# Design review: a minibinder against mug57

The target was the FAS1 domain-containing protein mug57 from Schizosaccharomyces pombe.

Target sequence: FNQRPINMQEVREPRLFELLAETRDCNIFSELIMQFPDYVHLFQQKDQHITVLVPNDAAFQQCKVKPWAIEYKNGVAVKSTDIVHITEQQAQDNILKFVERHIITSSPIEWNNEYKTIDGTDVHVIKKEEEIYINESIHVLCRKKASNGEMWVLNATLSTPSIRE

Starting binder: MSAEEELNERIWDLYDAFEEAMAFLRRKREEAAEYGPEFPDVPANFDKLIRKARDHYLRKAKKLFEEYKDKVSPELVEVVEELMEEMEEAR

The predicted pose of the binder on its target:
């Protein structure tokens, strides 16, 4: 450990990476994000201003179709469990799209504004009384401030496209 | 900036990121184990993620080593070799 650079900052606000690590009941999203080293690196960088929207484990239990199980035919999502098997590569691509659907490269987020996630999903944030909602129906359960952005815990995932049966 | 200073900064930044990723995954592995089989949607495959992370960081460390090994002191070569060995042994 000779010549290890000295970090002169002794007390600091946690980064998004540390917030995600210490937030319980977000294991499913943590497993998904940790598959992508570029996003792991992004959450570790101090000079970022990002907002990560984290569905908790209960939110995933409410999903009718899991992110890794969606198949796309001609750009339209179809339910793969009914007819078509998806490959491991298709599952990985679906997970990447899902992770990118939950990251906004802006922080802080202002009320009554429109934002886009990395995958291009629109996010509209409304504050009603003491509660915060995304896209009218998704309840923001808590918000945690980091040195490089914010982490918002959600009661639902941002929607997959309508699935034809 | 000298090659010595460059490698030293880059290898320690890489090792710090590696340690953080491993700590994250170990913490989640412990949390996942607490829920047991009654929570079937919670993934339990953090051991696979640990192996993938180890391989990712080790691959990056080996690239840095090959780029700089003939341009730096033998002492720093030994430090980098020790760090790669620690990465390789991580569980």
């Amino acid at each position: 450990f000779n010549q290890r650079p000295i970090n002169m900052q002794e007390v600091r606000e946690p980064r998004l990476f540390e917030l995600l690590a210490e937030t319980r009941d977000c294991n499913i999203f943590s497993e998904l994000i940790m598959q992508f080293p570029d996003y792991v690196h992004l959450f570790q960088q101090k000079d970022q201003h990002i907002t990560v929207l984290v569905p908790n484990d209960a939110a995933f239990q409410q999903c009718k179709v899991k992110p890794w199980a969606i198949e796309y035919k001609n750009g339209v999502a179809v339910k793969s469990t009914d007819i078509v098997h998806i490959t491991e590569q298709q599952a990985q691509d679906n997970i990447l799209k899902f992770v990118e659907r939950h990251i906004i490269t802006s922080s802080p987020i202002e009320w009554n504004n429109e934002y886009k996630t990395i995958d291009g999903t629109d996010v509209h944030v409304i504050k009603k009384e003491e509660e915060i909602y995304i896209n009218e129906s998704i309840h923001v359960l808590c918000r945690k401030k980091a040195s490089n952005g914010e982490m918002w815990v959600l009661n639902a995932t941002l929607s997959t496209p309508s699935i034809r049966e | 900036m000298s090659a010595e200073e460059e490698l030293n900064e880059r290898i320690w930044d890489l090792y710090d990121a590696f340690e953080e990723a491993m700590a994250f995954l170990r913490r989640k592995r412990e949390e996942a184990a607490e829920y047991g089989p009654e929570f079937p949607d919670v993934p339990a495959n953090f051991d696979k993620l640990i192996r993938k992370a180890r391989d990712h960081y080790l691959r990056k460390a080996k690239k840095l080593f090959e780029e700089y090994k003939d341009k730096v002191s033998p002492e720093l070569v030994e430090v980098v070799e020790e760090l790669m060995e620690e990465m390789e042994e991580a569980r």

All structures and binding effects described here were computed, not measured.

## 1. A17F/E38Q/H56Y/M84I

The A17F/E38Q/H56Y/M84I change was predicted to help binding. On the binder's second helix, H56 had touched only target P37; the larger tyrosine also reached D38 and H41. Binder F17 lay against target H41 and Q44, loop residue Q38 hydrogen-bonded to target N27, and I84 made no lasting contact. The pose shifted, and no single edit could be credited. This candidate became the reference, the best design so far.

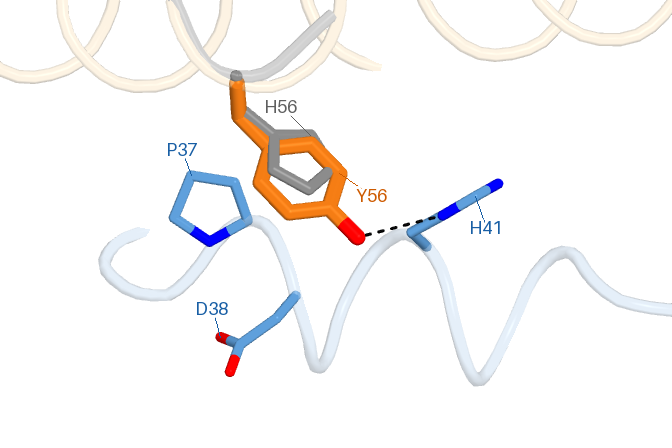
H56Y beside target P37, D38 and H41, with the old binder overlaid on the new pose (old side chain gray, new orange, target blue). The close-ups each come from a single predicted structure, whose polar contacts are dashed; the description keeps to bonds found in a majority of the models.

## 2. L14Q/L76K

Swapping in L14Q/L76K was expected to leave a far weaker binder. Position 14 still only grazed target H41, while K76, on the third helix, gained a hydrogen bond to the backbone of target F1. Binder K28 lost its salt bridge to target E31. Replacing both leucines with polar residues may have disturbed the binder's own packing.

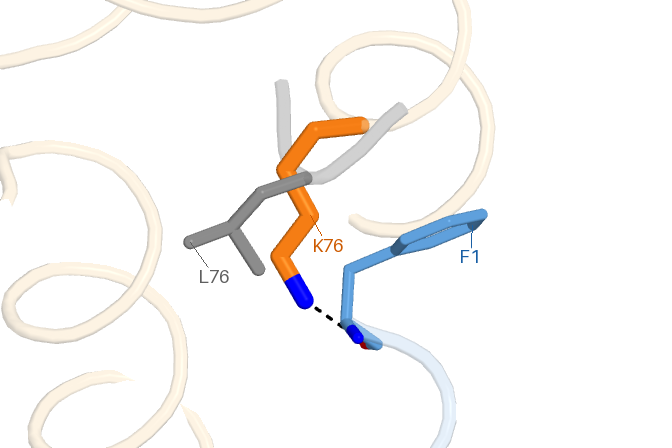
L76K beside target F1.

## 3. F17N

F17N was evaluated for its effect on binding, and the prediction was favorable. On the first helix, asparagine kept the contacts with target H41 and Q44 and added a hydrogen bond to R15, which a phenyl ring could not offer. Binder E19 also gained a salt bridge to target R4. The edit was carried forward.

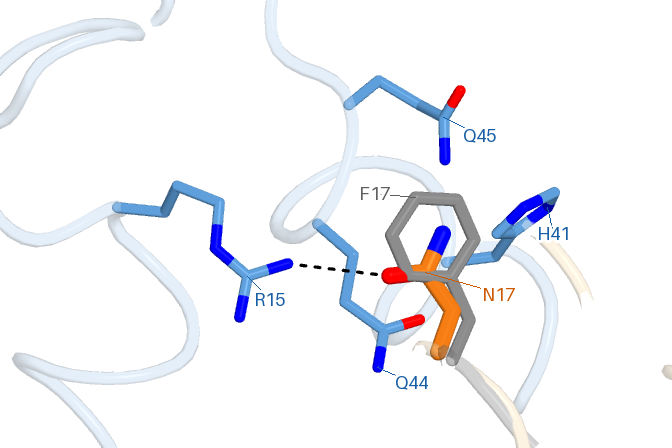
F17N with target R15, H41, Q44 and Q45.

## 4. Y57N

The Y57N change hurt predicted binding badly. From the second helix, tyrosine had rested against target H41 and hydrogen-bonded to Q44. Asparagine, probably too short to reach, did neither. The pose shifted, and binder N17 lost target R15 and H41.

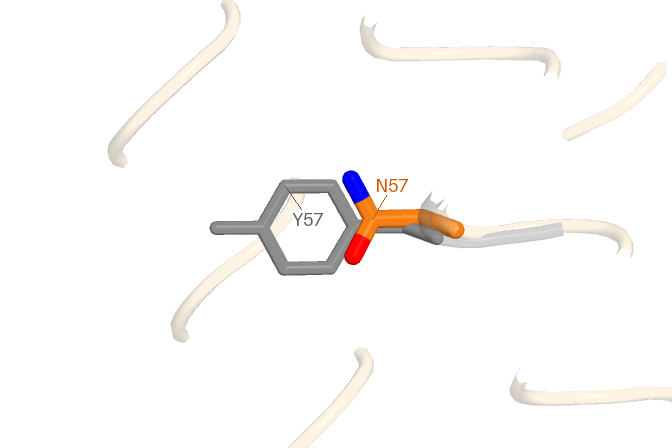
Y57N, with the old binder overlaid on the new pose and no target residue near enough to draw.

## 5. W12F/F24M/V42L/V80A

Introducing W12F/F24M/V42L/V80A left a much weaker binder in the model. Position 12 lost target R4 and P5, M24 added target F17 and L20, and loop position 42 moved from target W68 to I28 and E31. Position 80 stayed off the interface. With the pose also shifting, the cause could not be isolated.

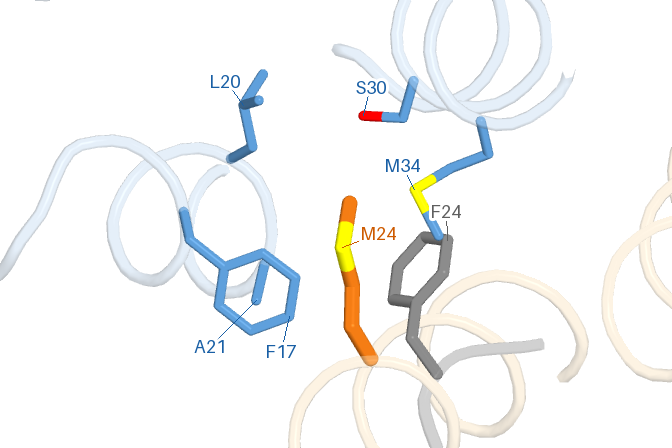
F24M with target F17, L20, A21, S30 and M34.

## 6. W12R/P43V

For W12R/P43V, the computed call was strongly unfavorable. R12 put a positive charge near target R4. In the binder's loop, P43 had nestled against target W68 and I95 and made a backbone hydrogen bond to Q35; valine kept none of this, and the pose moved. Repulsion, loss of proline's rigid fit, or both may have been responsible.

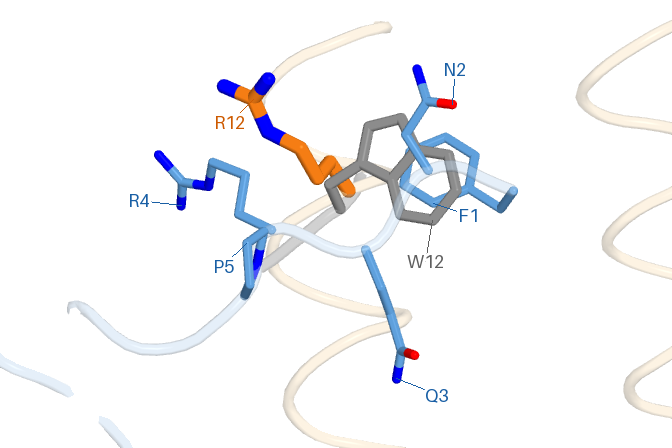
W12R with target F1, N2, Q3, R4 and P5.

## 7. E20Y/F24W/K28S/Y56R

The E20Y/F24W/K28S/Y56R change was predicted to hurt binding severely. Binder E20 and K28 had formed salt bridges with target R15 and E31, respectively, and both were lost. In a shifted pose, Y20 hydrogen-bonded to target E22, W24 added target S30 and E31, and R56 paired with target D38. These gains apparently did not compensate.

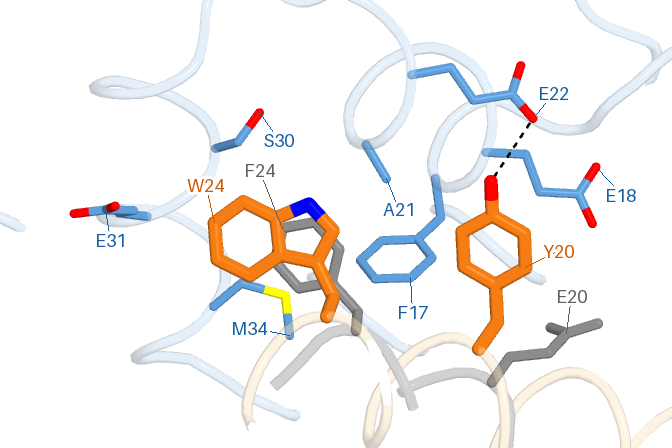
E20Y and F24W with target F17, E18, A21, E22, S30, E31 and M34.

## 8. W12Y/N17S

Swapping in W12Y/N17S was expected to leave an about equally good binder. Y12 lost target R4 and P5, while the small S17 kept target Q44 but gave up R15 and H41. That suggested the lost contacts were not essential. The reference stayed unchanged.

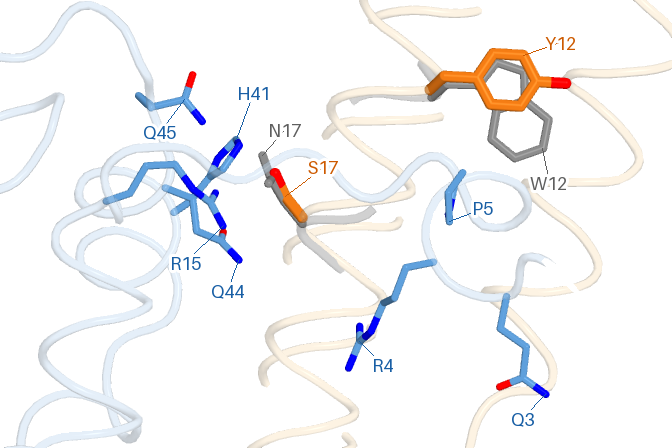
W12Y and N17S with target Q3, R4, P5, R15, H41, Q44 and Q45.

## 9. D13Q/N17Q/Y56G/V79F

D13Q/N17Q/Y56G/V79F was assessed, and the prediction was strongly unfavorable. Glycine removed the ring that had covered target P37, D38 and H41, and may also have loosened the second helix. Binder Q13 and Q17 had no stable partners, while F79 reached target N2 in an altered pose. Losing Y56 was a plausible cause, though not tested alone.

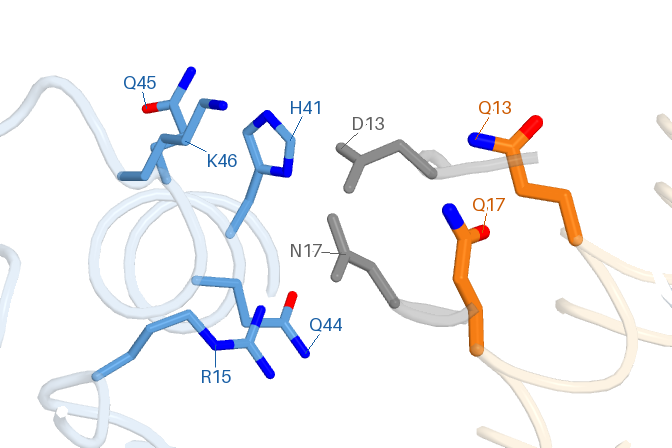
D13Q and N17Q with target R15, H41, Q44, Q45 and K46.

## 10. F24W/R27G

The F24W/R27G change helped modelled binding. On the first helix, F24 had touched target A21 and M34; the broader indole also covered F17, L20, S30 and V40, a largely hydrophobic patch. Binder R27 had only brushed target A21, and glycine made no lasting contact. Fuller burial of the patch probably explained the gain, although the edits were not separated and F24W had not rescued candidate 7. Both edits entered the reference.

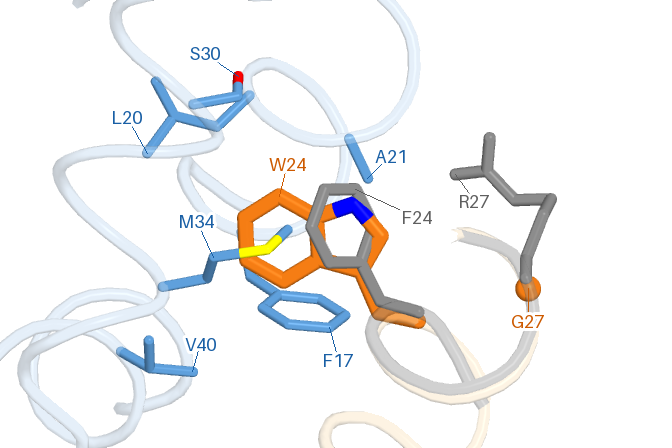
F24W and R27G with target F17, L20, A21, S30, M34 and V40.

## 11. E9I/N17F

With E9I/N17F swapped in, predicted binding was about as good as the reference's. Position 9 still just skimmed target P5. Binder F17 lost asparagine's hydrogen bond to target H41 but stayed against H41 and Q44, perhaps trading polar contact for packing. Neither edit was kept.

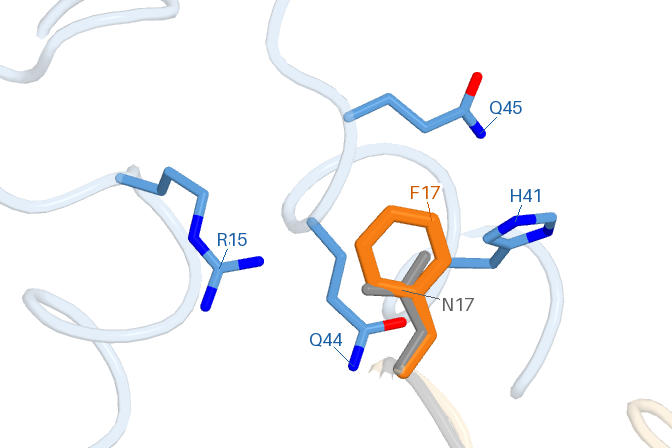
N17F with target R15, H41, Q44 and Q45.

## 12. S2T/N17F

S2T/N17F was evaluated, and the computed call was neutral. Binder position 2 stayed off the interface, and the ring at 17 again met target H41 and Q44. The advantage asparagine had shown in candidate 3 thus seemed to depend on the surrounding design. The reference stood.

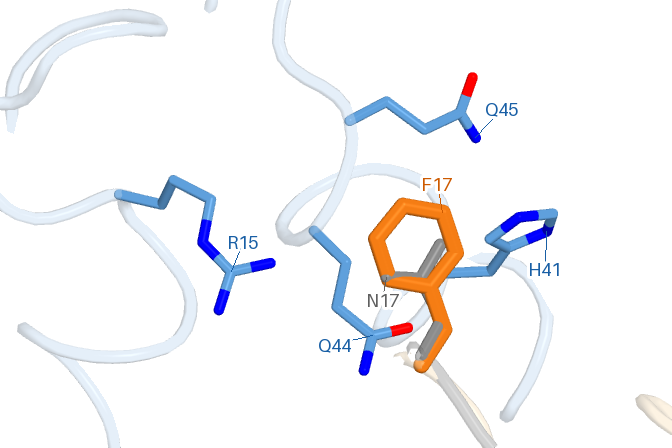
N17F beside target R15, H41, Q44 and Q45.

## 13. W12D

The W12D change was predicted to be neutral for binding. Aspartate lost tryptophan's contacts with target R4 and P5, and binder N8 and D16 also lost links to the target's N-terminal loop. This single edit suggested that those contacts contributed little, and that losing W12 was unlikely by itself to explain candidates 5 and 6. It was not adopted.

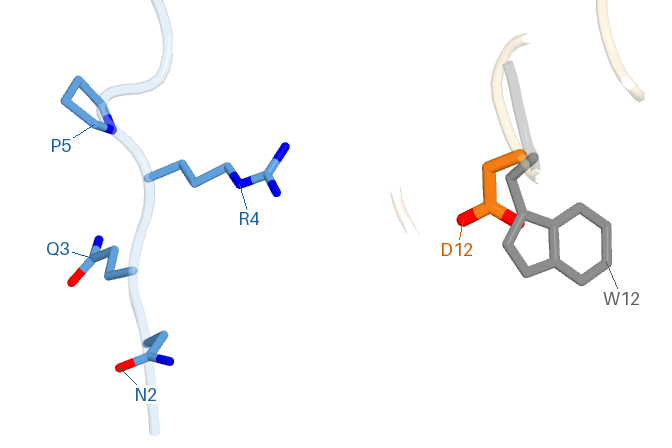
W12D with target N2, Q3, R4 and P5.

## 14. W24D

Swapping in W24D was expected to leave a far weaker binder. The model could not place this candidate reliably, so its contacts were uncertain. A short, charged side chain presumably could not replace the indole against target F17, L20 and M34, where burying a carboxylate would be costly.

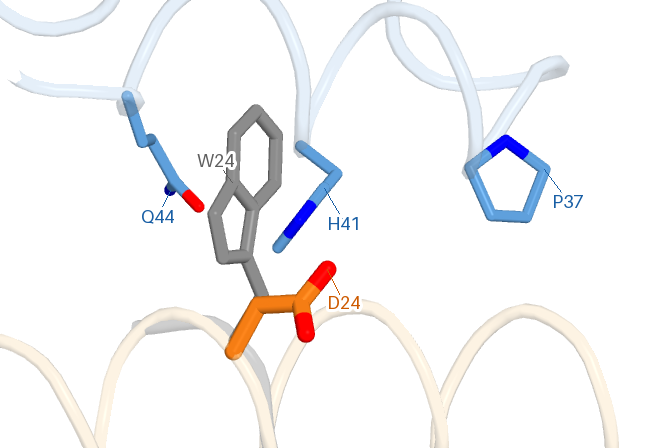
W24D with target P37, H41 and Q44, with the old binder overlaid on the new pose.

## 15. E9M

For E9M, the predicted effect on binding was neutral. Methionine, like glutamate, only grazed target P5. Together with E9I, this suggested that the position was too peripheral for its charge or hydrophobicity to matter much. The reference kept E9.

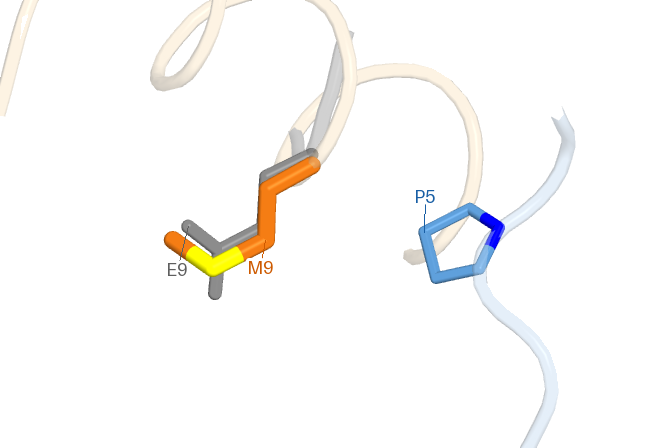
E9M beside target P5.

## 16. E20L/L76S

The E20L/L76S change hurt computed binding. Binder E20 had formed a salt bridge with target R15, hydrogen-bonded to Q44 and touched F17; leucine met only target E18. S76 lost the contact with target N2. Either edit could have mattered, since each position had also changed in an earlier unfavorable candidate.

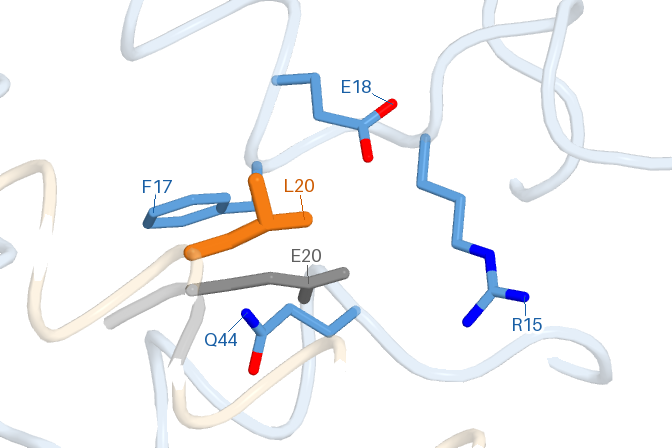
E20L with target R15, F17, E18 and Q44.

## 17. E4T/D41L

Introducing E4T/D41L left an about equally good binder in the model. T4 gave up a hydrogen bond to target N2. In the binder's loop, L41 exchanged a backbone hydrogen bond to target W68 for nonpolar contact with W68 and I83. The changes may have been minor or offsetting, and neither edit was retained.

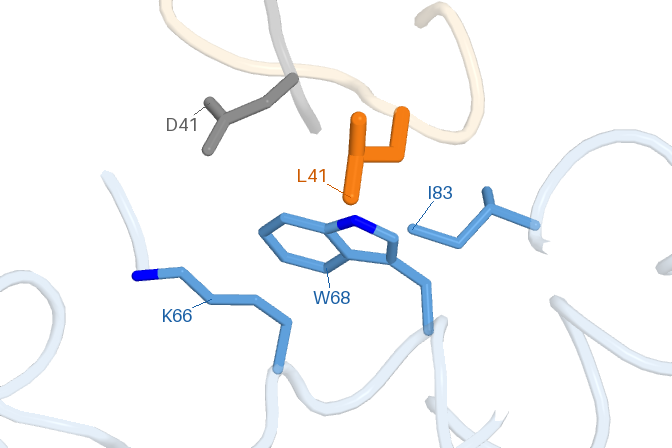
D41L with target K66, W68 and I83.

## 18. E19W/L25F

E19W/L25F was evaluated, and the prediction was slightly unfavorable. W19 lost the salt bridge to target R4, while F25 reached only target M34, as leucine had. That bridge had also vanished in neutral candidates, so the contacts did not clearly explain the small decline.

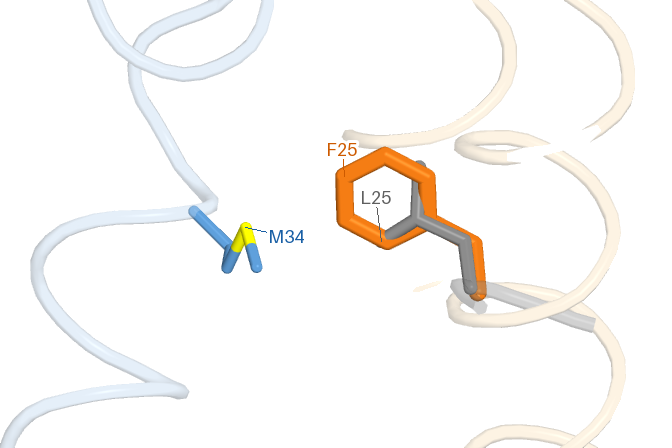
L25F beside target M34.

## The final design and what the target wanted

Candidate 10 was the best overall and was predicted to bind far better than the start. It carried A17N/F24W/R27G/E38Q/H56Y/M84I.

Final sequence: MSAEEELNERIWDLYDNFEEAMAWLRGKREEAAEYGPQFPDVPANFDKLIRKARDYYLRKAKKLFEEYKDKVSPELVEVVEELIEEMEEAR

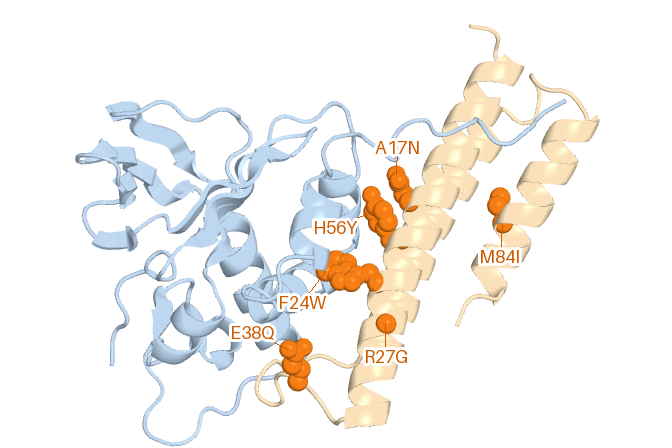
The final complex, with the target pale blue, the binder pale orange and side chains that differ from the start as orange spheres.

The predictions favored a large aromatic at binder position 24, with tryptophan covering the target's hydrophobic patch around F17, L20, A21 and M34. They also favored tyrosine at 57, offering both a ring and a hydroxyl to target H41 and Q44. Single edits supported both preferences. Evidence from combined edits, and therefore less certain, favored Y56 against target P37, D38 and H41, an acidic E20 facing target R15, P43 against target W68 and I95, and leucines at binder positions 14 and 76.

Binder positions 9 and 12, facing the target's N-terminal loop, tolerated very different side chains, and position 17 accepted asparagine or phenylalanine in the final background. The predictions argued against a small charged residue at 24 and against shortening either tyrosine. More tentatively, they disfavored removing the charge at 20, replacing the proline at 43, or placing a positive charge beside target R4.